# A nanobody against acetolactate synthase, swap by swap

The starting design is a 119-residue nanobody, and it has no settled way of sitting on its target, an acetolactate synthase from the Telluria group (possibly a single domain of it). All structures and binding changes here come from a model's assessment of each variant, with nothing measured.

Target sequence: MNTEQRTFRLRLDRCSAMDAAEAVLATLRRGGVQLHAMRMAPGVHGMNLDLDVAAEGEDALVLARMRLCNLIGVLKIRVQSRAYAPI

Starting nanobody: EVQLVESGGGLVQPGRSLTLSCAASGFTVSTAPMGWYRQAPGKQRELVAAIIGGDTYYADSVKGRFTISRDNAKNSIYLQMNSLRPEDTALYYCAREDLDSGGGLKSYWGQGTQVTVSS

Modelled complex:
């Protein structure tokens, strides 16, 4: 079994950011996605939420990304490869 | 070249059924995460159903009414929509989702097929 790691970079609606972040975390938990780190800070276009996550197998992370598009207050979603080696 | 062609949309009365089809070319559906999305006028696009490997997933609003399936011989996916309601009215898109070489998500979309549920 292969552990996959990614960084999910989200832009949340500023006015509902707490509700949106809660829904994001619940969605990840239900999909078997483990949270390794969470960073949240204001941005120019909303609230930025970065999540370092892991799951058993790539499919769980792909499905998690697909589910997040249904969440109210999630404006933009990017999934980046593991930031293991810079450059 | 990846192509997705949706069909099967139409005008139906509430409580009736439709089957949407998505014929794929340029890749094998059995190896790709795929889903159906819909977009009603003035609303954001939402995931309706997904099929990844042997697993299926549904939005709460359609659970028990819609079924996604895959036919590897026809390189196609389907959405069986039962007990249709007016709020299911939308443009329905077939999509392939995958991780790109940078680890991000890349999506390919069809042109959509209109489903209208009205008396």

Numbering is sequential along each chain, without an antibody scheme. Target residues are always labeled as such, and the rest are the nanobody's. Each mutant is built on the incumbent, the best design so far, and compared with it.

## G104->D and K106->G

If we introduce G104->D and K106->G in CDR3, what we see is tighter predicted binding. The nanobody now takes a definite pose. D104 lies against target K76 and hydrogen-bonds to the backbone of target I77, while its own backbone bonds to target R65. G106 only grazes that arginine.

Adding an acid and removing a lysine probably suits this basic patch, though I cannot split the credit. Both swaps are kept.

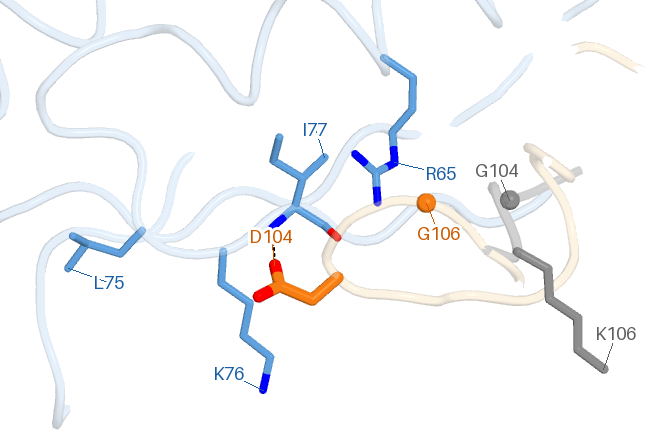
G104->D and K106->G near target R65, K76 and I77, with the old binder laid onto the new pose, old side chains in gray, new ones in orange and target residues in blue. Each close-up shows one of several predicted models, with close polar atoms joined by dashes; the discussion ignores those that don't recur across predictions.

## I52->F and D100->S

I52->F in CDR2 with D100->S in CDR3 — predicted call: worse. In the incumbent, I52 rests on target D59, L63 and M66, along a helix. D100 forms a salt bridge with target R6, although it also sits near the like charge of target E58.

The mutant cannot be placed reliably. The ring may crowd the helix, or the salt bridge may be missed. The incumbent stays.

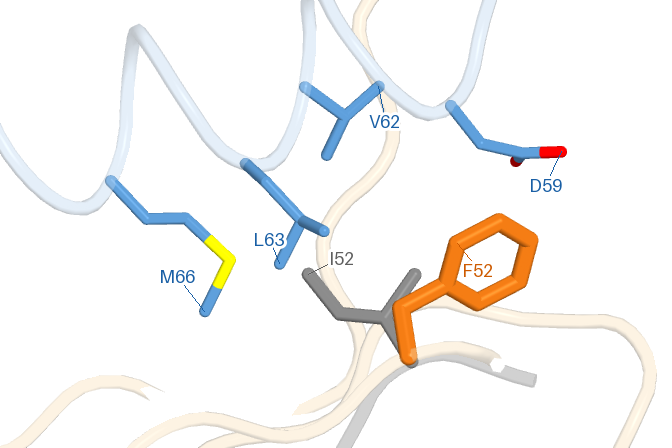
I52->F beside target D59, V62, L63 and M66.

## P33->N, L99->V and L105->Y

The way I see it, P33->N in CDR1 with L99->V and L105->Y in CDR3 is a large loss for predicted binding. Beforehand, P33 touches target V62, L99 spreads over a patch including target L61, V62 and V79, and L105 meets target C69 while its backbone bonds to target R65.

Afterward there is no dependable pose. Three nonpolar contacts change in shape or polarity at once, so any could be responsible, and none of the swaps is kept.

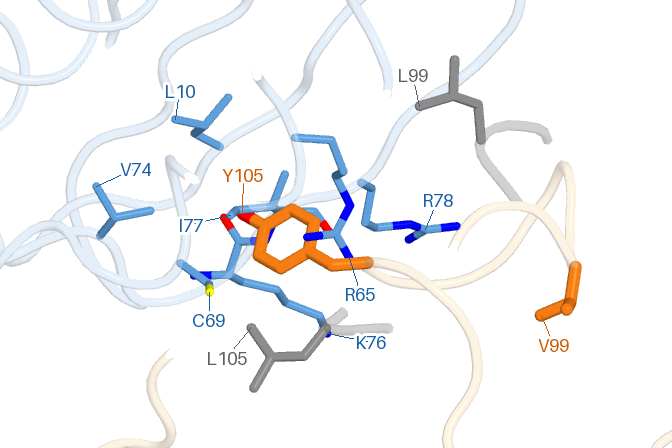
L99->V and L105->Y laid onto the earlier pose, near target R65, C69, K76 and I77.

## D55->R, L99->Y and D100->E

Note on D55->R, L99->Y and D100->E: predicted binding goes up. In CDR2, D55 has no lasting partner, whereas R55 forms a salt bridge with target D59. Y99 covers the same patch as the leucine and adds a hydrogen bond to target R6. E100 gives up both the bridge to target R6 and the closeness to target E58, and just brushes target V79. D104 also loses its backbone bond to target R65.

Better charge matching near the target's acids is a plausible reason, but no swap is isolated. All three go forward.

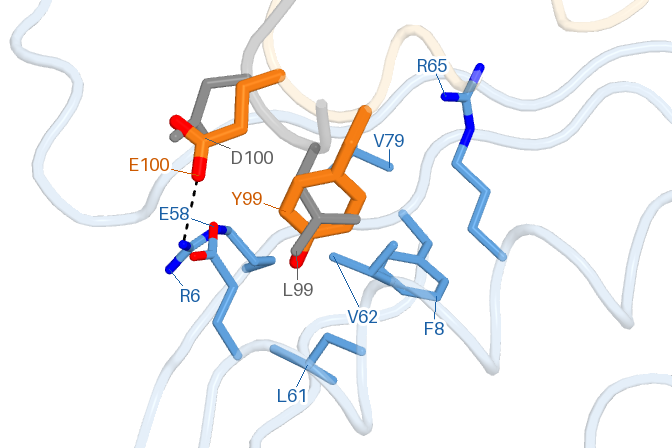
L99->Y and D100->E among target R6, E58, L61, V62, R65 and V79.

## Y99->S and S107->L

In predicted binding, the mutant with Y99->S and S107->L far outperforms the incumbent. S99 surrenders the tyrosine's broad footprint and touches only target R65. Further along CDR3, L107 reaches target C69, where the serine holds nothing steadily. D104 gains a main-chain hydrogen bond with target I77, on a strand, the G106 backbone bonds to target R65, and E97 meets target V62.

My reading is that a small residue at 99 may let the loop reseat while the leucine supplies a hydrophobic anchor. This becomes the incumbent.

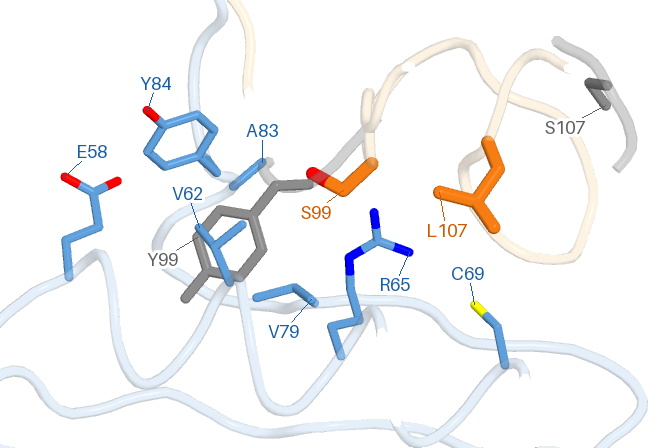
Y99->S and S107->L with target E58, V62, R65, C69 and V79.

## I52->M and L107->Y

When I52->M and L107->Y are modeled, the complex is strongly destabilized. I52 spans target D59, V62 and L63, but M52 keeps only the valine. Y107 looks well engaged, lying on target M66 and C69 and bonding to the backbone of target R65.

However, framework residues R45 and L47 lose their hydrogen bonds to target C69 and N70, respectively. Those losses and the thinner packing at 52 may outweigh the gains. Neither swap is kept.

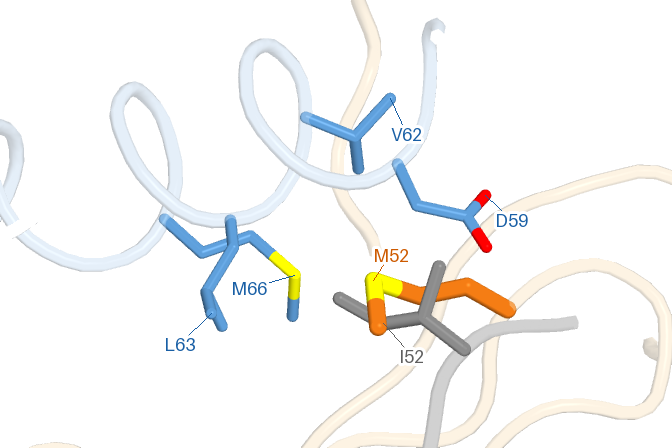
I52->M against target D59, V62, L63 and M66.

## P33->I, G53->Y and E100->V

If we introduce P33->I, G53->Y and E100->V, we see much looser predicted binding. I33 keeps target V62 and adds target M66. In CDR2, where G53 only skims target D59, Y53 leans on target E58 and hydrogen-bonds to it. Position 100 has no steady partner before or after.

Meanwhile, Q44, R45 and L47 lose hydrogen bonds to target C69 and N70. I suspect the added bulk shifts the framework against the helix. The incumbent stands.

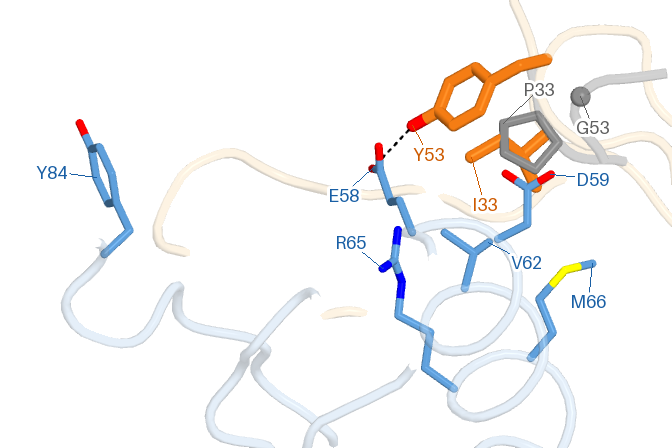
P33->I and G53->Y near target E58, D59, V62 and M66.

## A50->N and S99->E

A50->N with S99->E — predicted call: far worse. In the incumbent, A50 of CDR2 lightly touches target L63 and M66, and S99 rests on target R65. The mutant finds no convincing pose.

A polar amide may fit poorly against those nonpolar residues, and a glutamate could be repelled by the target's acids despite the nearby arginine. Both are guesses, and both swaps are dropped.

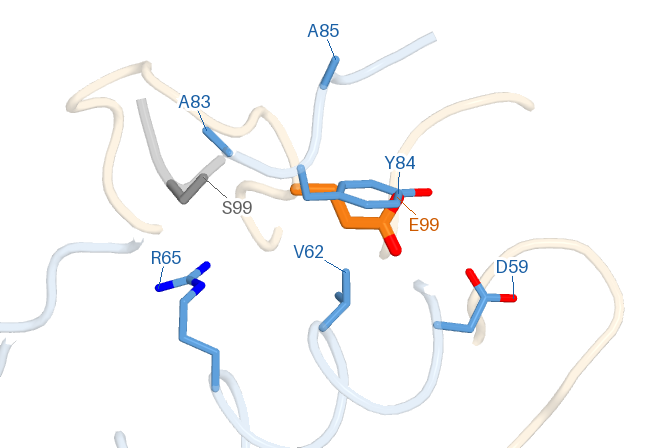
S99->E laid onto the earlier pose, near target D59, V62, R65 and Y84.

## G35->I and G103->Y

As I see it, G35->I with G103->Y is a heavy loss for predicted binding. Both glycines make only glancing contact, G35 in CDR1 with target M66 and G103 in CDR3 with target R78. With large side chains there, the model no longer settles on a pose.

Light contact need not mean spare room, and glycine also permits backbone shapes that other residues resist. Either could matter here, and the glycines stay.

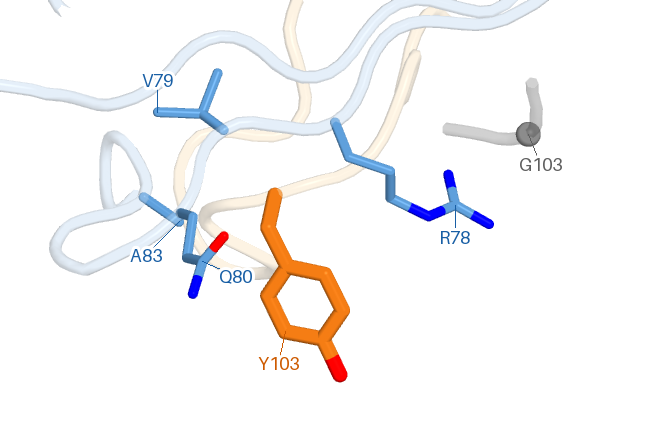
G103->Y laid onto the earlier pose, beside target R78, V79, Q80 and A83.

## G103->A and L105->G

Note on G103->A and L105->G: predicted binding goes down sharply. A103 loses the faint touch on target R78. G105 retains the backbone hydrogen bond to target R65 but lacks the leucine's packing against target I77. The R45 and L47 bonds to target C69 and N70 also go, as does the contact of S99 with target R65.

Removing a hydrophobic anchor is the simplest explanation, though the alanine may contribute. The incumbent is unchanged.

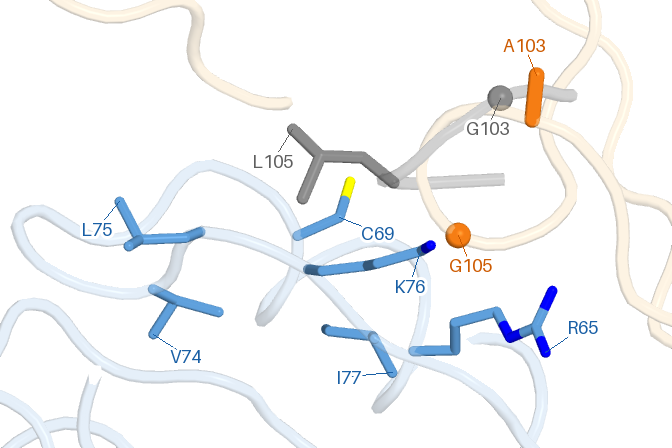
L105->G and G103->A with target R65, C69, K76 and I77.

## P33->W and I52->R

The mutant with P33->W and I52->R falls far short of the incumbent in predicted binding. W33 extends beyond target V62 to target D59 and M66. R52 hardly reaches target D59 and abandons the isoleucine's hold on target V62 and L63. R55 regains a salt bridge with target D59, but Q44 and R45 lose their bonds to the target backbone.

A long, charged side chain seems a poor match for this largely nonpolar spot, and the tryptophan may displace its neighbors. Neither goes forward.

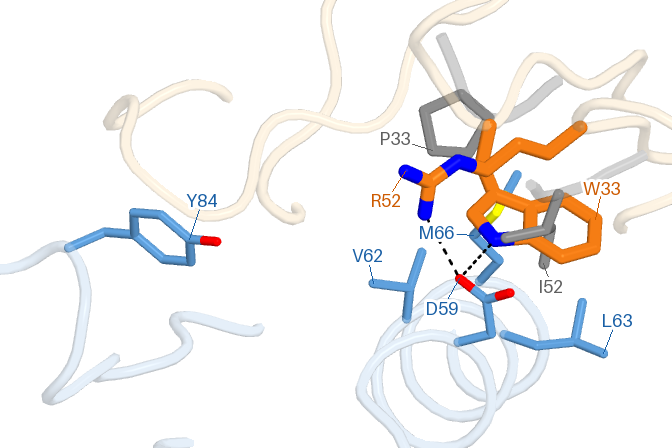
P33->W and I52->R facing target D59, V62, L63 and M66.

## I52->L and D104->S

When I52->L and D104->S are modeled, the complex is greatly destabilized. L52 keeps target D59 and L63 but loses target V62. S104, like the aspartate, lies against target K76 and pairs its backbone with target I77.

So small a change in contacts does not explain so large a drop. Isoleucine's branching or the negative charge beside a basic strand may matter. I52 and D104 remain.

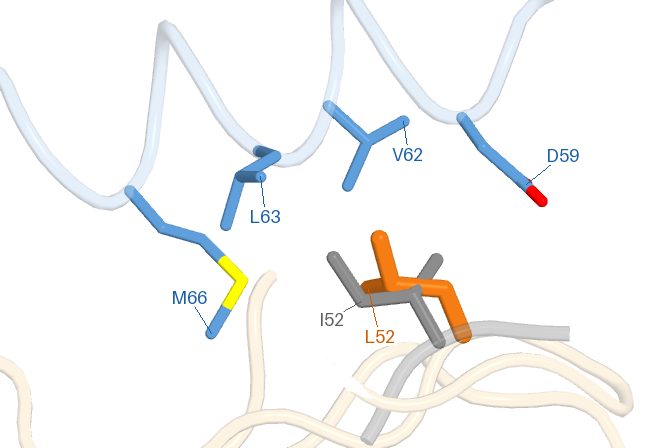
I52->L alongside target D59, V62, L63 and M66.

## D98->G and E100->D

If we introduce D98->G and E100->D in CDR3, we see tighter predicted binding. Neither position does much directly: D98 grazes target R65 and G98 has no steady contact, while D100 brushes target K76 where E100 is unengaged.

Elsewhere, P33 gains target M66, Y37 meets target N70, and the R45 backbone bonds to that asparagine, while Q44 and R45 give up bonds to the target backbone. The benefit may be indirect, through a more pliable loop. Both swaps join the incumbent.

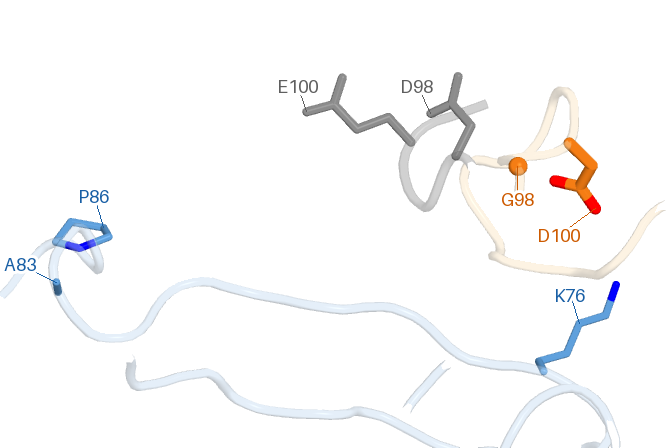
D98->G and E100->D with target K76, A83 and P86.

## Y57->F and G103->E

Y57->F with G103->E — predicted call: far worse. In CDR2, F57 still lies on target D59 and L63, but without the hydroxyl it cannot hydrogen-bond to the aspartate. E103 merely skims target R78 and V79, forming no salt bridge. Q44 gains contacts, while P33, R45 and L47 lose some.

The missing hydroxyl and the replaced glycine are both plausible causes. The incumbent holds.

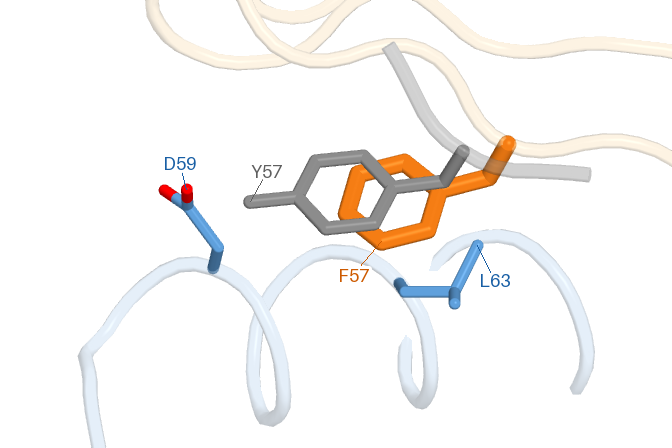
Y57->F next to target D59 and L63.

## R55->G and G106->V

To my eye, R55->G with G106->V is a loss for predicted binding. G55 forfeits the arginine's packing and salt bridge with target D59, and V106 loses the glycine's light touch on target C69. P33 and E97 also slip off target M66, although I52 picks it up.

The result fits a useful charge pair at 55, without separating it from the change at 106. Both swaps are set aside.

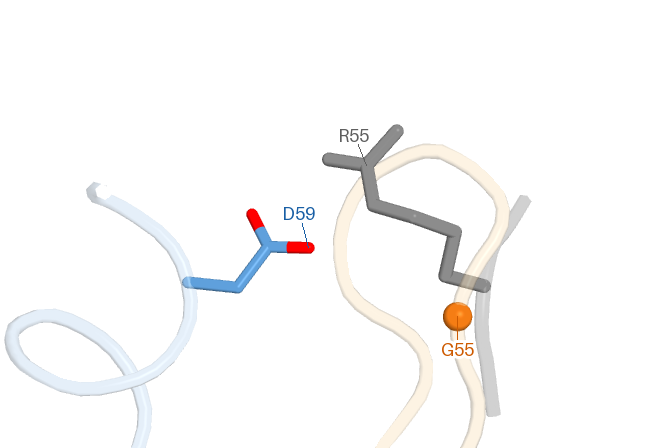
R55->G opposite target D59.

## M34->W, G35->L and A50->Y

Note on M34->W, G35->L and A50->Y: predicted binding drops steeply. All three original residues border target M66, with M34 and G35 of CDR1 just touching it and A50 packed against it.

The mutant has no trustworthy pose. Enlarging all three probably fills the space that the target methionine occupies, and the incumbent is retained.

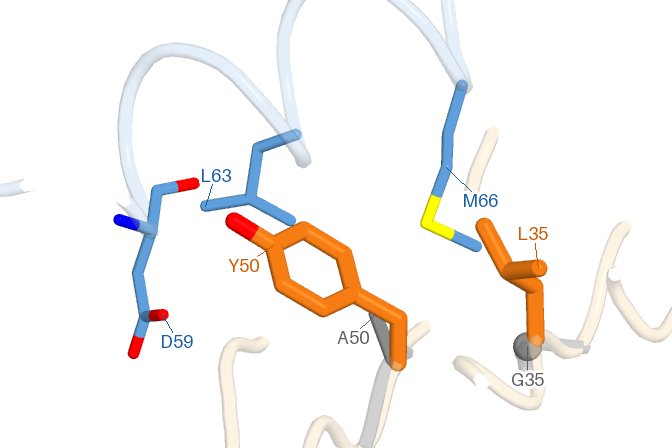
A50->Y and G35->L laid onto the earlier pose, near target D59, L63 and M66.

## What this target wants from a binder

The best design carries D55->R, D98->G, L99->S, G104->D, K106->G and S107->L, with position 100 back at its starting aspartate. It has a confidently modeled interface and is predicted to bind far better than the start.

Final nanobody: EVQLVESGGGLVQPGRSLTLSCAASGFTVSTAPMGWYRQAPGKQRELVAAIIGGRTYYADSVKGRFTISRDNAKNSIYLQMNSLRPEDTALYYCAREGSDSGGDLGLYWGQGTQVTVSS

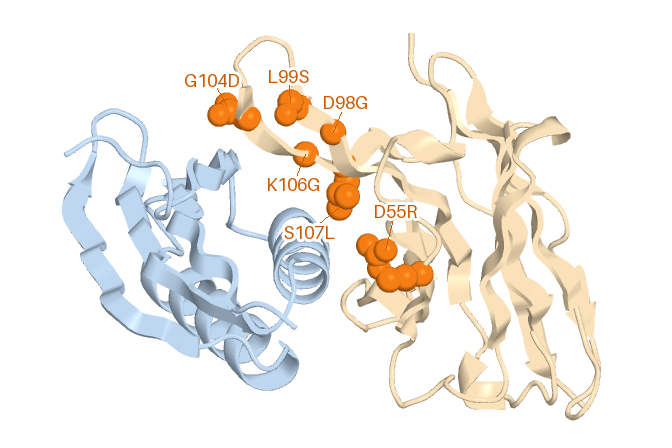
The whole final complex, with the target in pale blue, the binder in pale orange and side chains that differ from the start as orange spheres.

The predictions favor a binder that covers the target's helical face from D59 to N70 and lays CDR3 along the target strand from K76 to V79. Every mutant combines swaps, so preferences at single positions remain inferences.

Charge should follow the surface. R55 and the Y57 hydroxyl meet acidic target D59, E97 pairs with target R65, and D104 pairs with target K76 and R78. Nonpolar contacts favor aliphatic side chains of moderate size: P33 and I52 over target V62, L105 on target I77 and V79 with a main-chain bond to the strand, and L107 on target C69. The framework contributes too, with Y37 and R45 holding target N70 and L47 on target R67.

The predictions also favor small residues at 35 and 50, around target M66, and a CDR3 with serine at 99 and glycines at 98, 103 and 106. They argue against bulk at 33, 35, 50 or 53, and against replacing I52, G103 or L105. Extra local contacts are a poor guide when they come at the cost of the framework's hydrogen bonds to the target helix.